Shaping a nanobody against a Corynebacterium HNH nuclease domain-containing protein

The nanobody covers a patch of this Corynebacterium HNH nuclease domain-containing protein made of an exposed strand edge, neighbouring helices and an asparagine-rich loop. Structures and binding changes alike are computed predictions, not experimental observations.

Target sequence: MIIFKEIPGYSRYEVSNKGQVRRKEDGSLLEGGLSSQGYPKVKLTNEDGDRKDENVHVLEARAFYGVVPGGYVTHLNGNKTDNRLGNLRYVVSDPVQAQRAFQRALRERRPRAVRHGDGL

Starting nanobody: QVQLQESGGGLVQPGGSLRLSCTASESVFNANSMGWYRQISGKERELVARIRSRSGSTDYSDSVKGRFTITRDNTKNTVYLQMNSLKRGDTAVYYCNASHRFGNIPVEIWGQGTQVTVSS

Structure prediction before any mutation:
Amino acid sequence: MIIFKEIPGYSRYEVSNKGQVRRKEDGSLLEGGLSSQGYPKVKLTNEDGDRKDENVHVLEARAFYGVVPGGYVTHLNGNKTDNRLGNLRYVVSDPVQAQRAFQRALRERRPRAVRHGDGL
Amino acid sequence: QVQLQESGGGLVQPGGSLRLSCTASESVFNANSMGWYRQISGKERELVARIRSRSGSTDYSDSVKGRFTITRDNTKNTVYLQMNSLKRGDTAVYYCNASHRFGNIPVEIWGQGTQVTVSS
């Protein structure tokens, strides 16, 4: 099932769990080609009116997962154009940040009421 | 500082065995799961085996079921992959991985990879 969410910082746009970017106004899909590193990209206008190139997988991870301080977004299977949400992961490249992220995550794993969104 | 330390790769004849080891810091070792992915030359990276910290339950790719066994040693903060009955098709770079989710956010730490070559 394709789900769209608003992109943080780009309130005029949404991104899907399959890596599609659309304008909220009319639902039109954006095309942007690949970055020099081989990532799908789009040009968006932010809430301050600035036009920026953005990598789709980063926008998608921010919209669906949120931001992990010090983390970067990568593709689990190594295929840079496979922007299915389940293929996107935050990787922490700094050992101190990795330890902090895991320690914070371990504290938050304490038993809680079941939430929907399992598997996202 | 090194968060995941892999060992045990090398050259082996078809039908032979190898054991991979991955030692982690305590916080990384207690992530939701640890395991291995592999990248066969020219292919996408794929899950080989995974073991969950809480339940001890395991997942294996179909291509390795019955031949590979993943185990966890809590006294050494180490996960092992016992690889028996190795075939030429098992030749790949094997990556140790720790995976964790806090709420809905997936975080990963990867080892540097170790080469396994099955050749006569």

Numbering runs sequentially along each chain, without an antibody scheme. At the outset, binder CDR3 pairs backbone to backbone with target Y90, while framework Y37, E44, R45 and W110 lie against the target loop around L76 and N77. Each step mutates the parent sequence, the best design so far, and is compared with it. Mutations always refer to the binder.

1. F102L and P106I change two CDR3 residues. Binder F102 grazes target V68, while P106 rests on target Y65 and R89 and forms a backbone hydrogen bond with Y90. The pair is predicted to weaken binding greatly. No reliable pose emerges, perhaps because isoleucine cannot restrain the backbone as proline does.

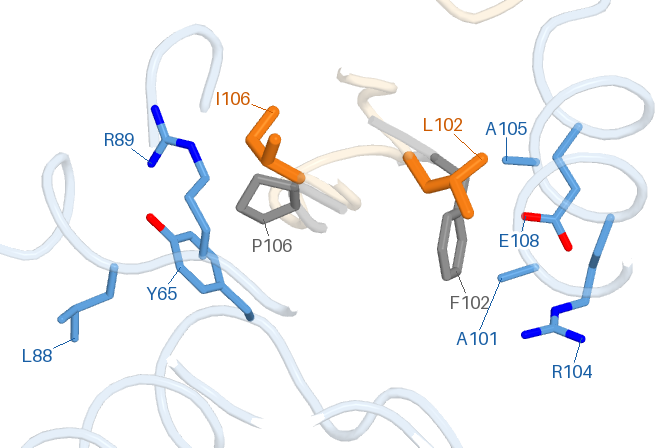
P106I and F102L near target Y65 and R89, with old side chains gray, new ones orange and target residues blue. Only one of the repeated predictions is pictured each time, with dashes for its possible hydrogen bonds; the text follows the consensus of the predictions, so the two can differ.

2. N32I alters a CDR1 residue without a lasting contact, and V107L enlarges a CDR3 valine that touches target F102. The variant comes out behind in the prediction. I32 makes no steady contact, L107 meets target V68 instead, and binder Q3 leaves target P95. The longer leucine may fit less well.

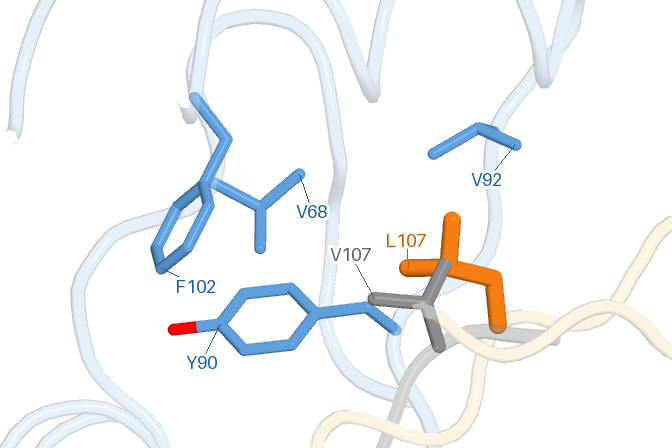
V107L with target V68, Y90, V92 and F102.

3. P106K, V107L and E108F rewrite the CDR3 stretch facing target Y65, R89, Y90 and F102, including the salt bridge from E108 to R89. Predicted binding is much weaker, and the model cannot place the binder with confidence. Trading an acid for a nearby lysine plausibly suits the target arginine poorly, though any of the three mutations could contribute.

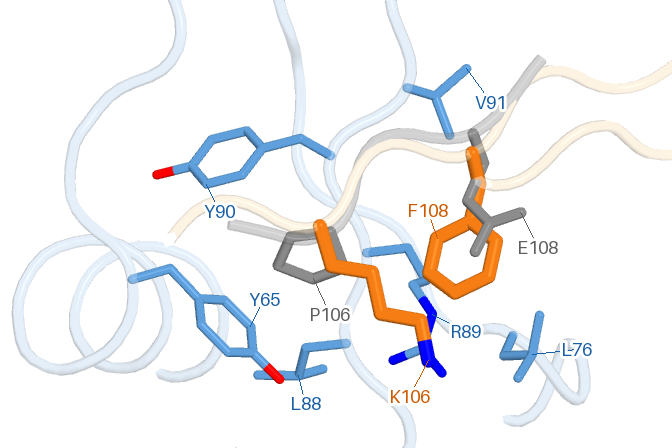
E108F and P106K beside target Y65, R89 and Y90.

4. P106G removes the ring lying on target Y65 and R89, and I109L changes a CDR3 residue with no steady partner. This is predicted to be severely damaging, leaving no dependable pose. Glycine gives up both packing and rigidity, making it a likelier culprit than the conservative leucine.

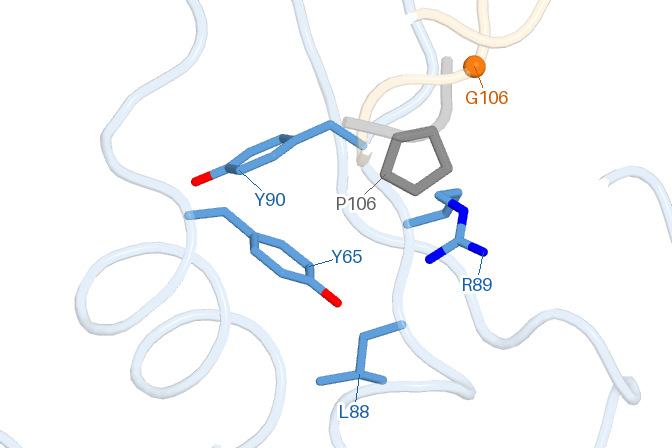
P106G beside target Y65, L88, R89 and Y90.

5. H100F and N104F put two phenylalanines into CDR3, where H100 has no stable contact and N104 only brushes target F64 and Y65. The pair is predicted to strengthen binding greatly and enters the parent sequence. F100 lies against target P95, which binder Q3 releases, and binder V107 gains target Y90. F104 has no steady partner here. Aromatic packing on a proline ring is an appealing explanation, although the two mutations are not separated.

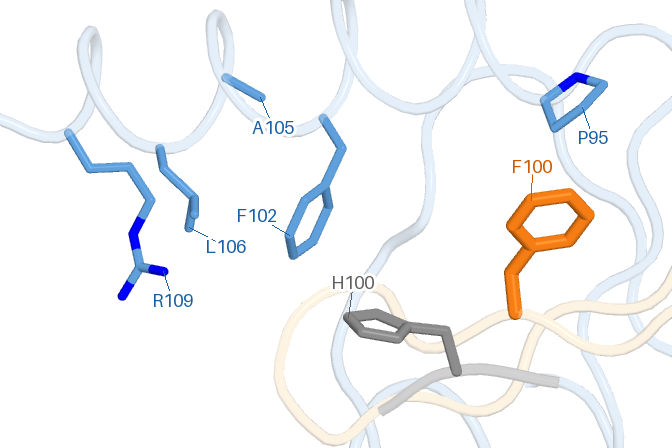
H100F with target P95 and F102.

6. F104L, P106F and E108D replace a phenylalanine without a fixed partner, the proline on target Y65 and R89, and the glutamate bonded to target R89, Y90 and V92. The result is expected to be a far weaker binder and has no convincing pose. Aspartate keeps the charge with less reach, and a bulky ring at 106 may disturb the strand pairing.

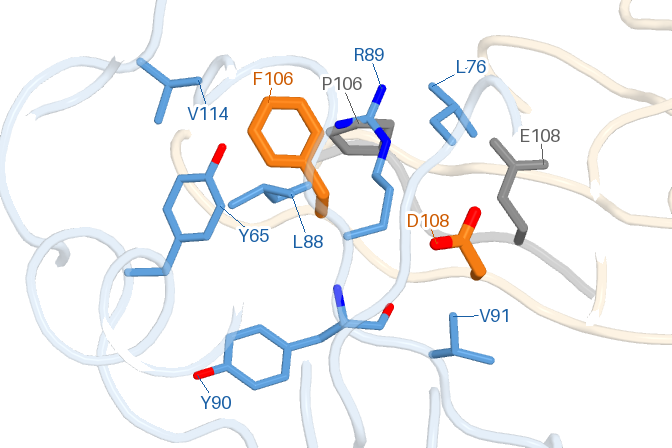
E108D and P106F near target Y65, R89 and Y90.

7. P106T and E108K change the two residues that hydrogen-bond to the backbone of target Y90 and flank R89. Predicted binding is weaker. The binder adopts another pose, with T106 pairing with target Y90 and V92, and K108 moving to V91, V92 and S93. Both leave R89, suggesting that the loop slides along the strand, possibly helped by charge repulsion.

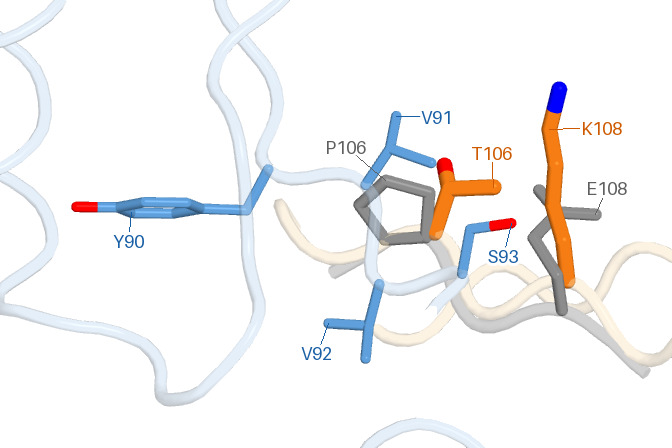
E108K and P106T along target Y90, V91, V92 and S93.

8. S27Y enlarges a CDR1 serine that skims target V96, P106F replaces the proline on Y65 and R89, and V107I extends the valine on Y90 and V92. The combination comes out far behind in the prediction. In a changed pose, F106 covers target L76, R89 and V91, I107 reaches the helix at A98, A101 and F102, and Y27 also meets target F102. The added hydrophobic contacts apparently cannot repay losing the original arrangement.

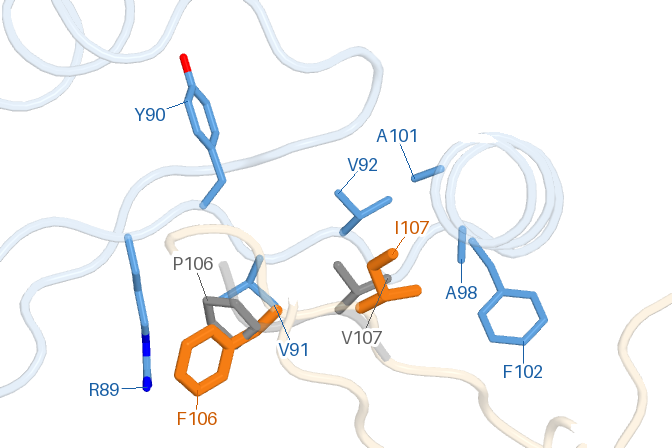
P106F and V107I with target R89, V91, A98 and F102.

9. V28I and N32I both lie in CDR1, where V28 touches target P95 and N32 has no regular partner. They are predicted to be advantageous and join the parent sequence. I28 only grazes P95 and I32 stays out of contact, but binder V2 gains a backbone hydrogen bond with target S93, while binder E26 approaches the like-charged target D94. The benefit may be indirect, through how CDR1 and the N-terminus settle. It also casts more suspicion on V107L in step 2.

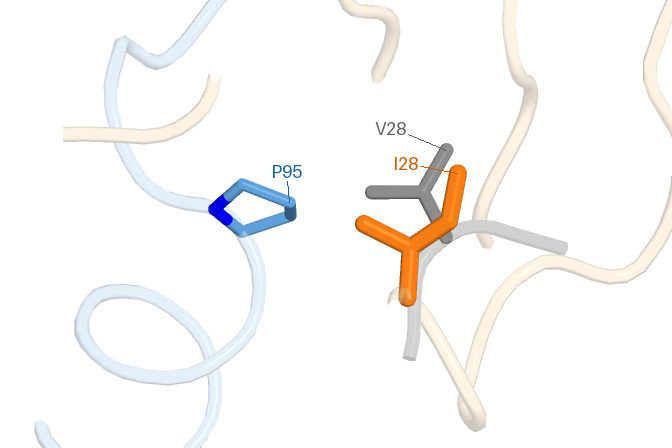
V28I beside target P95.

10. M34L in CDR1 and S53T in CDR2 change residues without steady contacts, while E108N neutralises the salt-bridge partner of target R89. Predicted binding is stronger, and all three are carried forward. N108 still lies on R89 and pairs with Y90, though no longer with V92, and L34 and T53 make no lasting contact. Binder N30 now touches target V96 and hydrogen-bonds to the P95 backbone, and the backbone of binder R101 bonds to target Q99. These helix contacts may outweigh the lost salt bridge, but no single mutation can be credited.

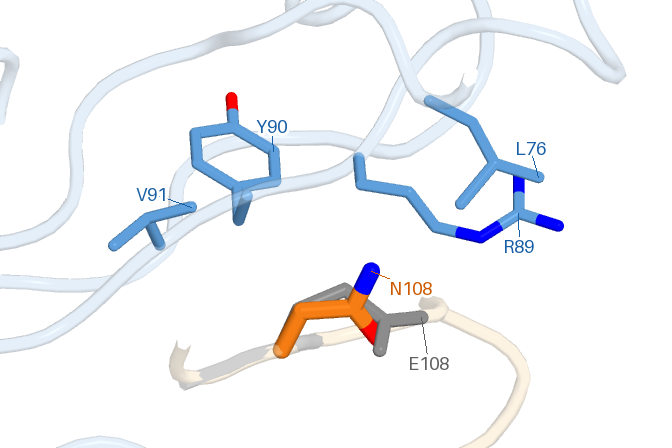
E108N with target L76, R89, Y90 and V91.

11. I28L changes a residue brushing target P95 and V96, and F102P replaces a ring now nestled among target V68, P95, A98, Q99 and F102. Binding is predicted to weaken sharply. L28 loses steady contact, and P102 retains only target Q99 and F102. Binder N30 loses its bond to P95, V2 leaves target D94, and binder R101 nears the like-charged target R89. Proline probably cannot fill the space the aromatic ring occupies.

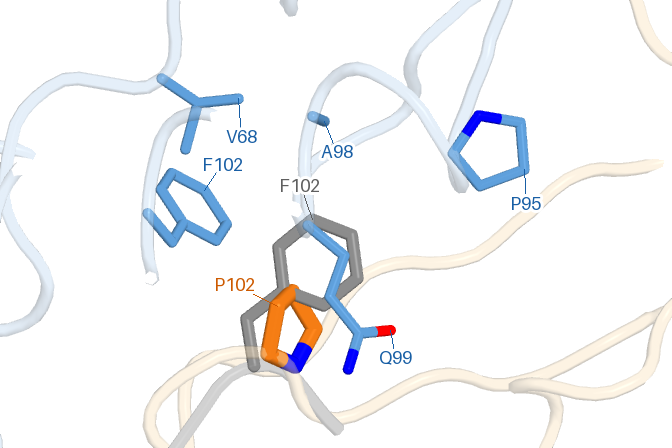
F102P among target V68, P95, A98, Q99 and F102.

12. F102I, I105F and P106V alter the ring against the target helix, the isoleucine among target Y65, V68, Y90 and F102, and the proline on Y65 and R89. They are predicted to be highly damaging, with no trustworthy pose. All three replacements are hydrophobic, so shape seems to matter as well as greasiness.

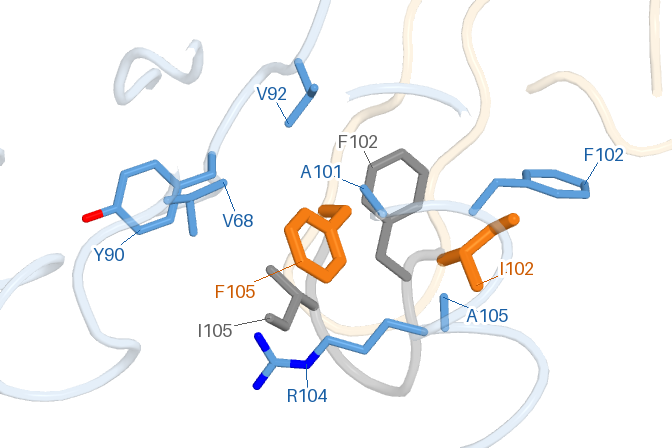
I105F and F102I near target V68, Y90 and F102.

13. N30S shortens the asparagine that touches target V96 and hydrogen-bonds to P95 and Q99, while V107L lengthens the valine on target Y90 and V92. This variant is expected to be a much weaker binder. L107 keeps the same partners, but S30 holds none, and binder F29 and V2 lose target V96 and D94 respectively. Serine is probably too short to tie CDR1 to the helix, although leucine may add to the cost.

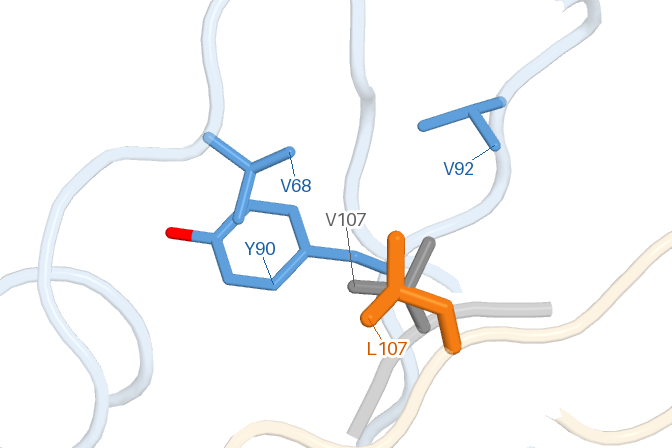
V107L with target V68, Y90 and V92.

14. P106W and N108Y introduce large aromatics at the two positions that touch target R89 and pair with Y90. The design falls far behind in the prediction. The pose shifts, with W106 on R89 and bonded to Y90 and V92, and Y108 displaced to V92 and S93. This resembles the slippage of step 7, suggesting that backbone pairing alone does not fix the register.

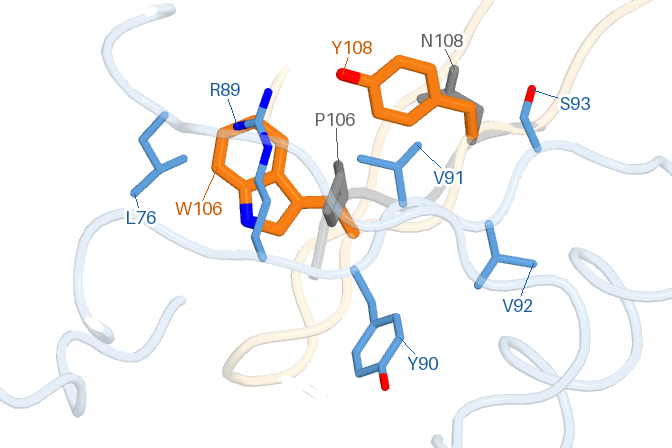
P106W and N108Y along target R89, Y90, V92 and S93.

15. F102L trims the ring between target V68 and the helix, and P106T replaces the proline on target Y65 and R89. Predicted binding is far weaker, and no pose is well defined. Lost aromatic packing and a looser backbone could both be responsible.

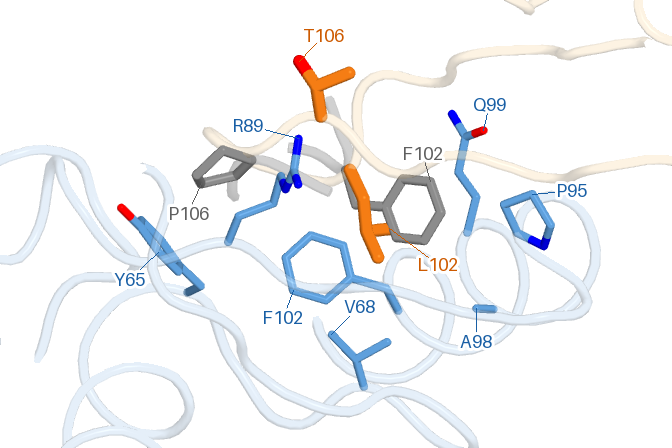
F102L and P106T near target Y65, V68, R89 and F102.

16. N30S changes the asparagine bonded to target P95 and Q99, and P106A the proline beside target Y65 and R89. Together they are predicted to weaken binding substantially. S30 again has no steady partner, and in an altered pose A106 touches target V91 and pairs with Y90 and V92. Since small alanine slips too, excess bulk is unlikely to be the whole problem at 106.

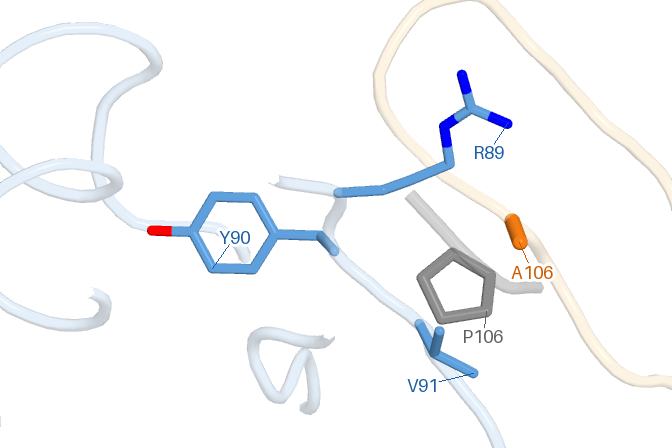
P106A with target R89, Y90 and V91.

17. N30L swaps the amide bonded to target P95 and Q99 for a hydrocarbon, and I105M puts a flexible chain where isoleucine meets target Y65, V68, Y90 and F102. The variant comes out well behind in the prediction, without a credible pose. Leucine cannot make side-chain hydrogen bonds, and methionine may pack less snugly.

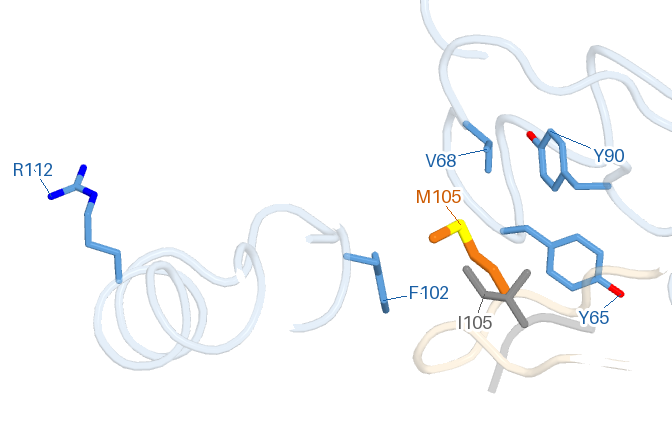
I105M among target Y65, V68, Y90 and F102.

18. F100D, F102W and P106K change the rings resting on target P95, on V68 and the helix, and on Y65 and R89. The set is predicted to be very damaging, and the pose is unresolved. An acid on a nonpolar patch, a larger aromatic and a lysine beside arginine are all plausible liabilities.

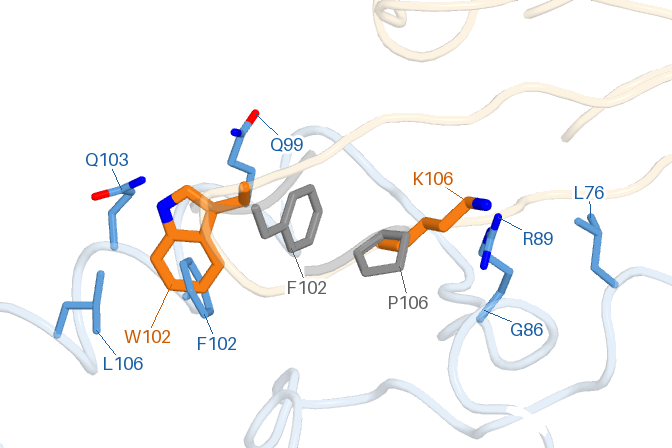
F102W and P106K near target R89, Q99 and F102.

The best design overall is that of step 10, carrying V28I, N32I, M34L, S53T, H100F, N104F and E108N. It has a confidently modelled interface and is predicted to bind much more strongly than the starting nanobody.

Final nanobody: QVQLQESGGGLVQPGGSLRLSCTASESIFNAISLGWYRQISGKERELVARIRTRSGSTDYSDSVKGRFTITRDNTKNTVYLQMNSLKRGDTAVYYCNASFRFGFIPVNIWGQGTQVTVSS

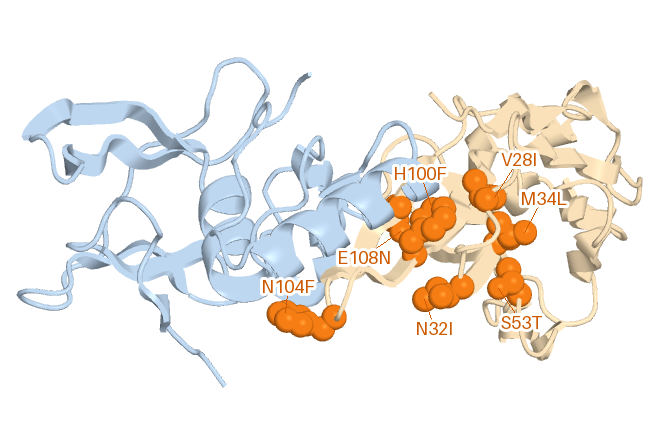
The final complex, with the target pale blue, the binder pale orange and side chains that differ from the start as orange spheres.

The predictions favor a CDR3 held in register against target Y90, with proline at binder 106. Every variant replacing it falls behind, although each carries other mutations too. Beside it, they favor isoleucine at 105 among target Y65, V68, Y90 and F102, and compact valine at 107. Neutral asparagine serves at 108, so the salt bridge to target R89 appears dispensable, whereas variants with lysine, aspartate or aromatics there fare poorly.

On the target helix, the predictions favor phenylalanine at binder 100 and 102, and asparagine at 30 to hydrogen-bond with target P95 and Q99. In the final model binder F104 also covers target Y65, while the framework holds target L76 through Y37 and W110, and N77 through the polar E44 and R45, none of them varied here. The changes to avoid are those that loosen or shift the strand pairing, shrink the aromatic at 102, strip the amide from 30, or bring positive charge toward target R89.